Designing a nanobody against a Mycobacteriales glyoxalase

This site on a glyoxalase from Mycobacteriales poses a problem of mixed chemistry. A helix exposes nonpolar, polar and charged side chains close together, and nearby loops carry both positive and negative charges. A binder has to cover this surface while compensating its polar groups for the water they lose.

Target sequence: MFQLGFVVDDLLAAAHRWVSVFGVGPFHVMPRGGSTCRYRGTDASIDIQIGVAQAGPVQIELIQDFTDGPSIFSDLHNSATGFHQICTVTRDYDEKKAQYEALGYELACEFTTPGQRVAFFDTLSDFGFFTEVAEEKASFLVNLSRISQTCAGWDGTDPVRILTRDGYRTP

Starting nanobody (VHH): QVQLQESGGGLVQAGGSLRLSCAVSGITVSSAYMYWYRQAPGKQRELVAIIDWLGFAIYADSAKGRFTISRDNTKNTVYLQMDNLKPEDTAVYYCNAELDDDEYWGQGTQVTVSS

Predicted starting complex, target first:
């Protein structure tokens, strides 16, 4: 487990609040984007924006869901926003996926974007959150390492940074 | 068409240095993740170093402190400076690029470190 994911109403506002309340930052905000997925057995599209920051041994992911239609990020049992998932990484994606299925957990959402697969298992009844399994990819690990190092050496300036074609910049 | 061409390999004595080059065409190195991998006879290919599109570099434990990945954006070329070479560094070294979830590989260059 390397990441905790939270669904939020306003990504930039939530990132600033995490900075001011918990001292977690800087937040690295990715471009808003659509992805196709298989949602509870049917083809669907999601449209989200995320921001991530390292908090000691764990990464915090804030997720703003813009999807018009079914979305794994709107499947919170207790609220429309809040803690949504834990995230794990595996070298053996098909094996790990089969393990969760053999334990009786529904594959609630799967993304098959080029270069990386990500699955969400419905573990809500037993644990109160979804379990995300991400396929290991070298560039994904590099991104995790860079963000972790940036947060560890952070001087408190530029607490929210938006990824652009020219690198990260302040909003 | 994307092409990656490694050069700079060869025979070197232990304790010596080599600089590998990867000349890239068809994509811009500063927009991609650029990798060096190596494969010794009878072993699996292993990561040596990465430089990401922001210029952040990380290294495998076996390479830390001895190897340096860098790039020259004006020549569209990536380098691996290898210092204090050991016989266990003997391998074919491959340049690899990742851009927009596509991967591109060079043909490799042999590095042989004699004792």
């Amino acid at each position: 487990m390397f990441q905790l994911g939270f669904v939020v109403d306003d990504l930039l506002a939530a990132a600033h609040r995490w900075v001011s309340v918990f001292g977690v930052g800087p937040f690295h905000v990715m471009p808003r984007g659509g992805s196709t997925c298989r949602y509870r057995g049917t083809d669907a599209s999601i449209d989200i924006q995320i921001g991530v920051a390292q908090a000691g041994p764990v990464q915090i992911e804030l997720i703003q869901d813009f999807t018009d239609g079914p979305s794994i990020f709107s499947d919170l049992h207790n609220s429309a926003t809040g803690f949504h998932q834990i995230c794990t990484v595996t070298r053996d994606y098909d094996e790990k996926k089969a393990q969760y299925e053999a334990l009786g957990y529904e594959l609630a959402c799967e993304f098959t974007t080029p270069g990386q697969r990500v699955a969400f298992f419905d573990t809500l009844s037993d644990f109160g959150f979804f379990t995300e399994v991400a396929e290991e990819k070298a560039s994904f690990l590099v991104n995790l390492s860079r963000i972790s190092q940036t947060c560890a050496g952070w001087d408190g300036t530029d607490p929210v940074r938006i990824l652009t074609r020219d690198g990260y910049r302040t909003p | 068409q994307v092409q990656l061409q490694e050069s700079g390999g060869g025979l070197v004595q232990a304790g010596g240095s080599l600089r590998l080059s990867c000349a890239v065409s068809g994509i811009t190195v500063s927009s991609a993740y650029m990798y060096w991998y190596r494969q010794a006879p009878g072993k699996q290919r292993e990561l040596v170093a990465i430089i990401d599109w922001l210029g952040f570099a990380i290294y495998a434990d076996s390479a830390k402190g001895r190897f340096t990945i860098s790039r020259d954006n004006t020549k569209n070329t990536v380098y691996l400076q290898m210092d204090n070479l050991k016989p266990e560094d003997t391998a074919v070294y491959y340049c690899n690029a990742e851009l927009d979830d596509d991967e591109y590989w060079g043909q490799g260059t042999q590095v042989t470190v004699s004792s």

Every structure and binding outcome here is computed, with nothing measured. Numbering runs sequentially along each chain, without an antibody scheme. Edited residues belong to the binder, and the residues they touch belong to the target.

Step 1 is D52E/F56L/E98D. In CDR2, D52 touches V142 and forms a salt bridge with R146, while F56 lies against S145, R146 and Q149. In CDR3, E98 pairs with K137 and hydrogen-bonds to S139. Once these edits are made, the predicted interaction is severely undermined, and the starting design stays. No reliable pose emerges. The charges are conserved, so side-chain reach or shape may matter.

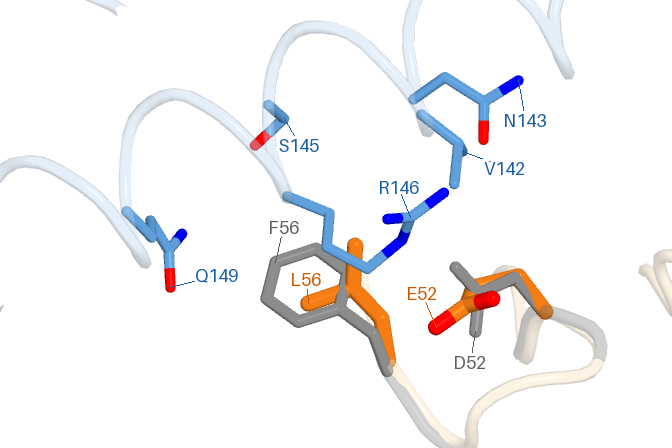
F56L and D52E are overlaid on the earlier pose near target V142, R146 and Q149, with old side chains gray, new ones orange and target residues blue. The close-ups each come from a single predicted structure, whose polar contacts are dashed; the description keeps to bonds found in a majority of the models.

Step 2, Y35H/D52T/F56Q, changes the same two helix contacts along with Y35 in CDR1, which touches A138 and hydrogen-bonds to the S139 backbone. Predicted affinity moves sharply downward. The model cannot place this variant confidently, and losing the acid opposite R146 is one possible cause.

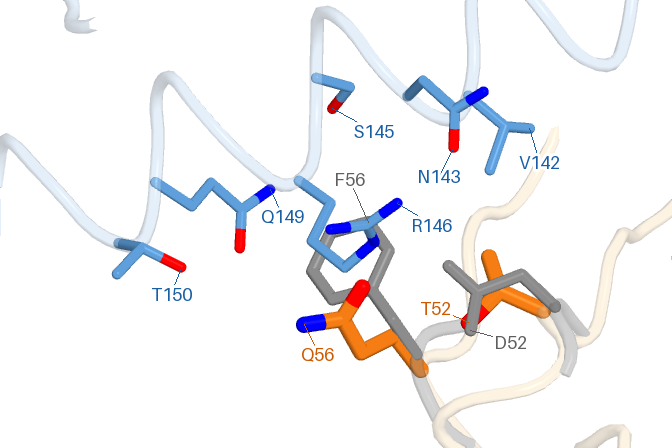
F56Q and D52T are overlaid on the earlier pose near target V142, R146 and Q149.

Step 3 is S31R/Y35F, both in CDR1. S31 has no steady partner, and Y35 meets A138 and S139. The pair is likely beneficial for binding and is carried forward. R31 forms a salt bridge with D166, despite the like charge of target R165 nearby. F35 still touches A138 but lacks the hydrogen bond, and binder F56 gains V142. The new charge pair may explain the gain, though neither edit is tested alone.

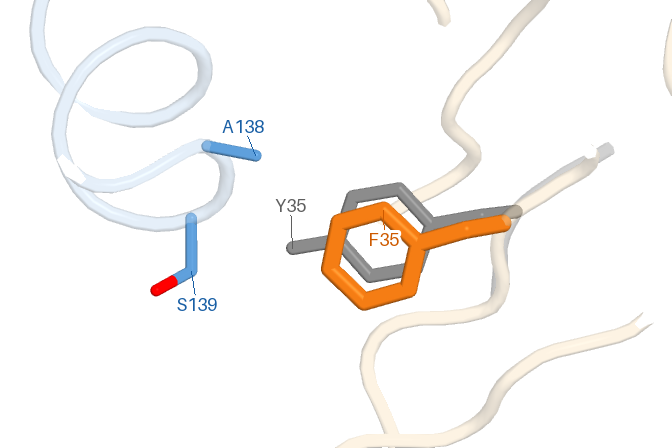
Y35F is shown beside target A138 and S139.

Step 4 is L54F/F56H/D101N. At this point L54 in CDR2 touches R146, F56 spans V142, S145, R146 and Q149, and D101 in CDR3 pairs with K137. Set against the best design so far, the variant has superior predicted binding, and all three edits are kept. F54 contacts both R146 and Y168. H56 stays against the helix and hydrogen-bonds to S145, Q149 and the R146 backbone. N101 rests on P114, and binder I58 gains L141. A polar ring plausibly suits this polar stretch of helix, but the credit cannot be divided.

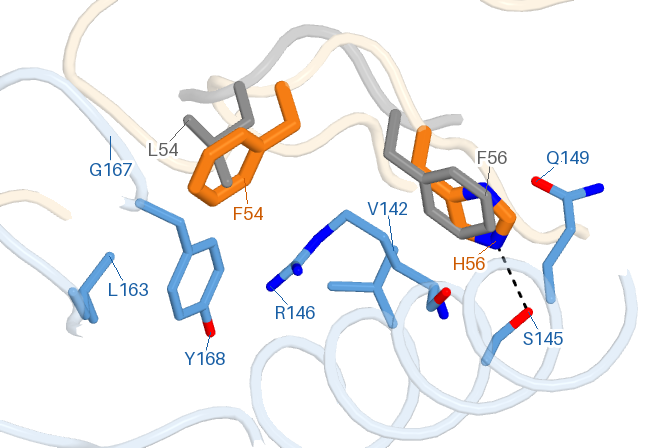
F56H and L54F are shown with target S145, R146, Q149 and Y168.

Step 5 is I50H/D52Y. I50 in CDR2 covers A138, S139 and V142, and D52 pairs with R146. This is likely a major setback. No dependable complex is predicted, perhaps because two rings crowd the helix while the salt bridge is lost.

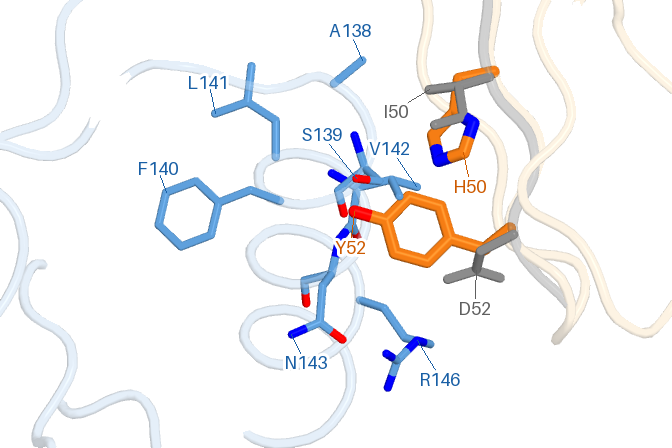
D52Y and I50H are overlaid on the earlier pose near target A138, V142 and R146.

Step 6 is F35Y/I58L. F35 touches A138, and I58 in CDR2 sits on L141 and V142. Once the edits are made, the predicted interaction is preserved at about the same level, and neither is adopted. Y35 only grazes A138 and S139, while L58 keeps both partners and adds S145. The restored hydroxyl seems to offer little.

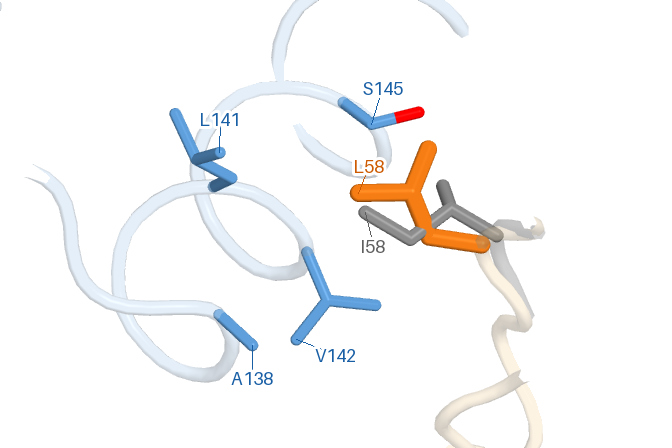
I58L is shown with target L141, V142 and S145.

Step 7 is I50S/N101S, replacing the side chain over A138, S139 and V142 and the one on P114. Predicted affinity hardly moves, so the best design so far stands. S50 touches only V142, S101 retains P114, and binder F35 picks up S139, which may offset the smaller residue at 50.

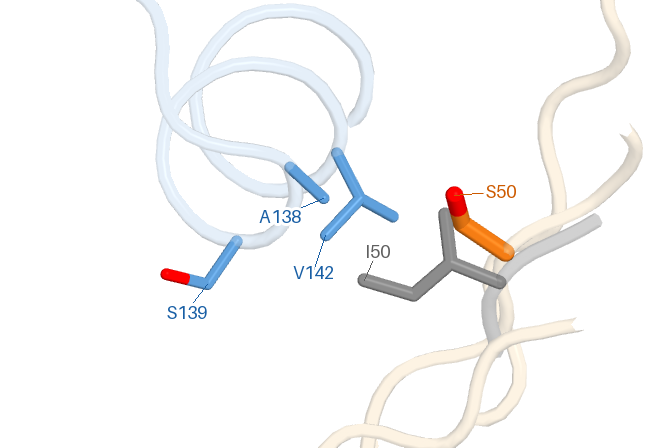
I50S is shown with target A138, S139 and V142.

Step 8 is Y33F/F35N/I50L. Y33 in CDR1 touches S139 and V142, F35 touches A138, and I50 touches all three. The set is likely very detrimental to binding, and it yields no trustworthy pose. Altering three neighbors together may disrupt their shared fit against the helix.

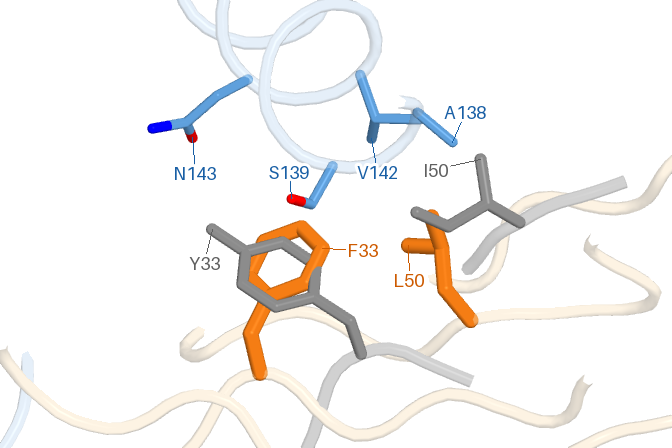
Y33F and I50L are shown with target A138, S139, V142 and N143.

Step 9 is I58L/D102V. I58 lies on L141 and V142, whereas D102 in CDR3 has no lasting contact. Predicted binding is about indistinguishable from that of the best design so far, which is retained. L58 keeps both partners and V102 finds none, suggesting that either aliphatic isomer serves at 58.

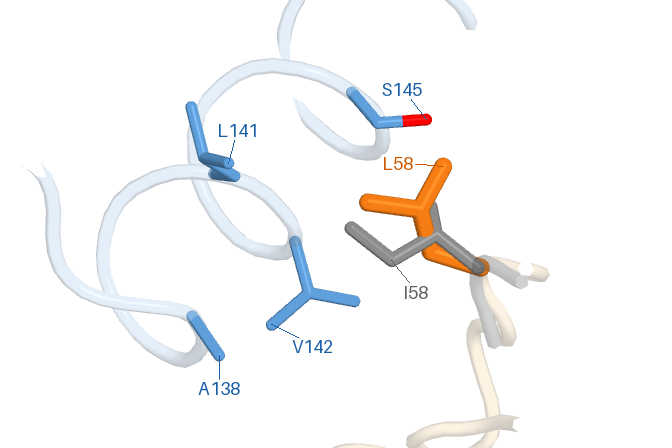
I58L is shown with target A138, L141, V142 and S145.

Step 10 is I50R/F54E/I58Q. The two isoleucines cover the patch around V142, and F54 lies against R146 and Y168. This is likely a large step backward, with no reliable placement of the binder. Putting charged or polar groups at three nonpolar contacts probably costs too much packing.

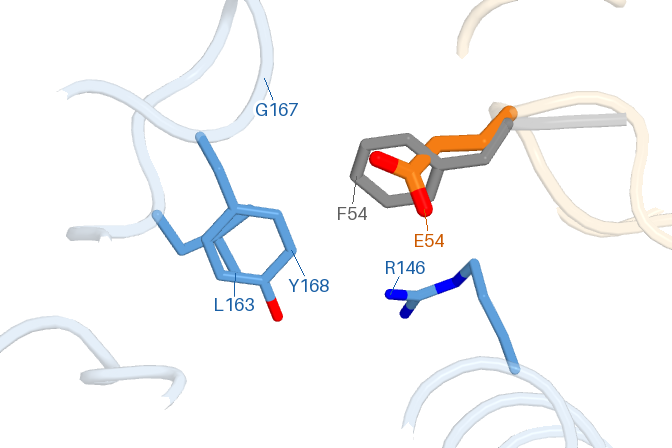
F54E is overlaid on the earlier pose near target R146, L163 and Y168.

Step 11 is F54Y/H56E. F54 contacts R146 and Y168, and H56 hydrogen-bonds to the helix. Once the pair is introduced, the predicted interaction is greatly weakened and the pose is uncertain. Charged glutamate cannot donate hydrogen bonds as histidine can, although the added hydroxyl at 54 could also contribute.

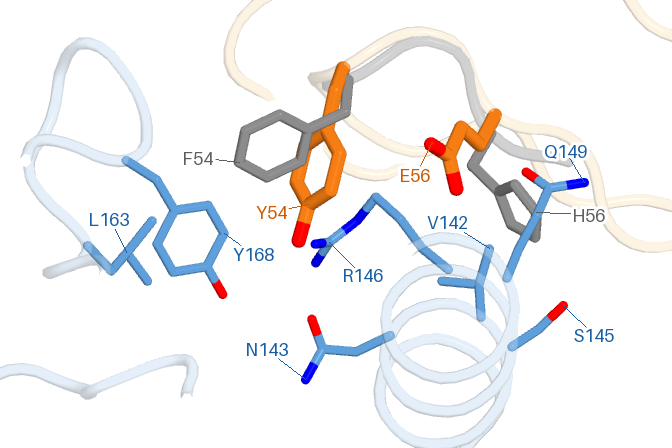
F54Y and H56E are overlaid on the earlier pose near target S145, R146, Q149 and Y168.

Step 12 is D52E/I58R. Both old residues touch V142, with D52 also engaging R146 and I58 meeting L141. Under these edits, predicted affinity falls steeply, and no convincing pose remains. The longer acid may fit poorly, or arginine may be unwelcome on the nonpolar patch.

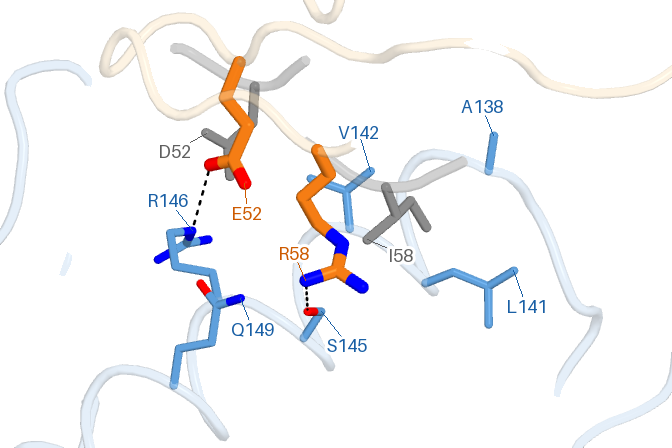
I58R and D52E are shown with target L141, V142 and R146.

Step 13 is R31H/H56E/N101W. R31 holds D166 and the R165 backbone, H56 bonds to the helix, and N101 touches P114. The combination is likely very harmful to binding. The pose shifts, with H31 hydrogen-bonding to the same loop partners and W101 reaching G33, G34 and T113. However, E56 only brushes R146, binder Y33 and D52 lose V142, and binder I58 loses L141. The new contacts apparently cannot make up for a looser fit on the helix.

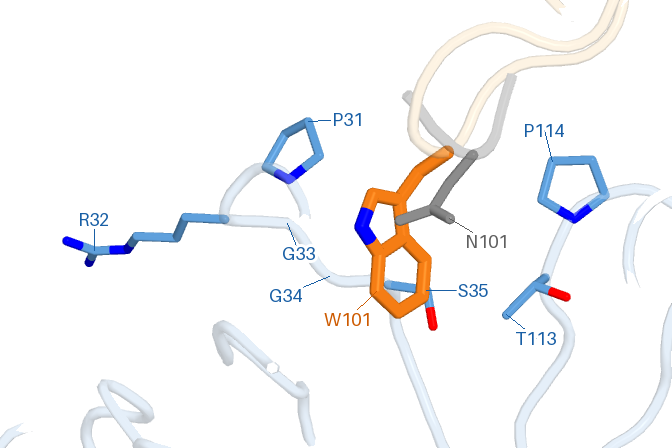
N101W is shown near target G33, G34, T113 and P114, with the old binder overlaid on the new pose.

Step 14 is Y33K/D52G. Y33 rests on S139 and V142, and D52 on V142 and R146. Compared with the best design so far, predicted binding is far inferior, and the model settles on no clear arrangement. Removing a ring and an acid while adding positive charge probably suits neither V142 nor R146.

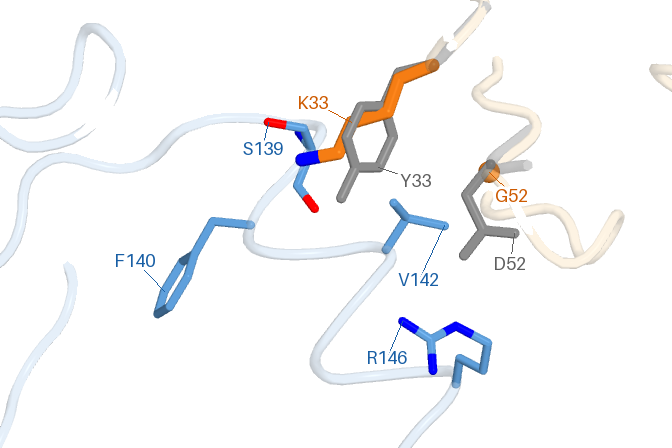
Y33K and D52G are overlaid on the earlier pose near target S139, V142 and R146.

Step 15 is Y33F/F54S/I58W. Y33 meets S139 and V142, F54 meets R146 and Y168, and I58 meets L141 and V142. This is likely a serious setback. F33 keeps its partners and adds N143, but S54 loses Y168 and scarcely reaches R146, and W58 loses L141. Binder W53 gains R146, while binder R31 loses its bond to the R165 backbone. Reduced packing at 54 and 58 is a plausible cause.

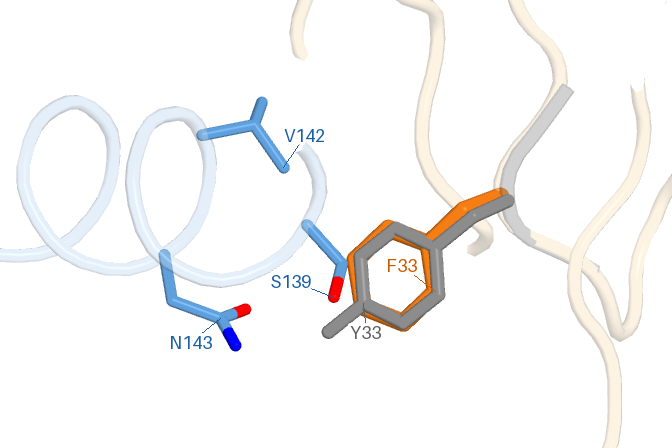
Y33F is shown with target S139, V142 and N143.

Step 16 is R31G/Y33S/D52Q. R31 and D52 form salt bridges with D166 and R146, and Y33 covers S139 and V142. With these edits in place, the predicted interaction is badly undermined. No credible pose results, possibly because two charge pairs and an aromatic contact vanish together.

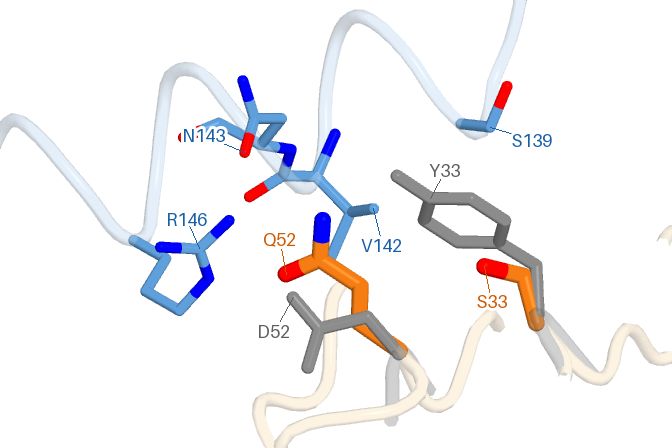
Y33S and D52Q are overlaid on the earlier pose near target S139, V142 and R146.

The best design overall comes from step 4 and carries S31R/Y35F/L54F/F56H/D101N. It is predicted to bind far better than the start, with moderate confidence in the modelled interface.

Final sequence: QVQLQESGGGLVQAGGSLRLSCAVSGITVSRAYMFWYRQAPGKQRELVAIIDWFGHAIYADSAKGRFTISRDNTKNTVYLQMDNLKPEDTAVYYCNAELDNDEYWGQGTQVTVSS

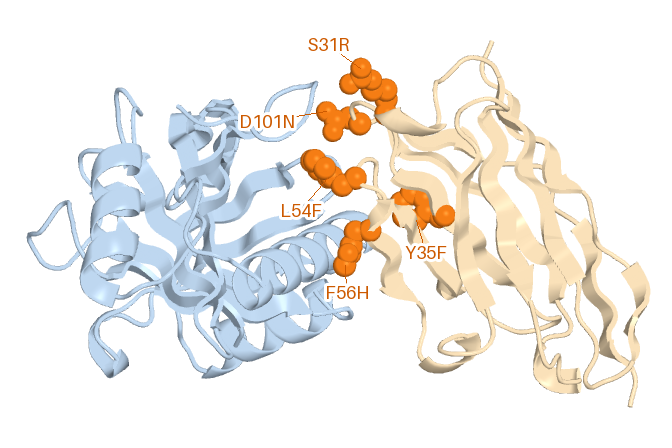
The final complex is shown with the target pale blue, the binder pale orange and side chains that differ from the start as orange spheres.

The predictions favor a binder that follows the chemistry along the target helix, though edits always come in groups and single-position preferences remain inferences. The patch of target A138, L141 and V142 is covered by binder Y33, F35, I50, I58 and framework L47. Aromatic rings at 33 and 35 and isoleucine or leucine at 58 suit it. Farther along, the predictions favor aspartate at 52 opposite R146, phenylalanine at 54 against R146 and Y168, and histidine at 56 bonding to S145 and Q149. At the loops, binder R31 and E98 pair with target D166 and K137, respectively.

Serine at binder positions 50 and 101 and valine at 102 appear tolerated. The predictions disfavor every combination tried that replaces D52, even with glutamate. They also argue against glutamate at 56, removing the rings at 33, 35 or 54, and bulky or charged residues at 50 and 58.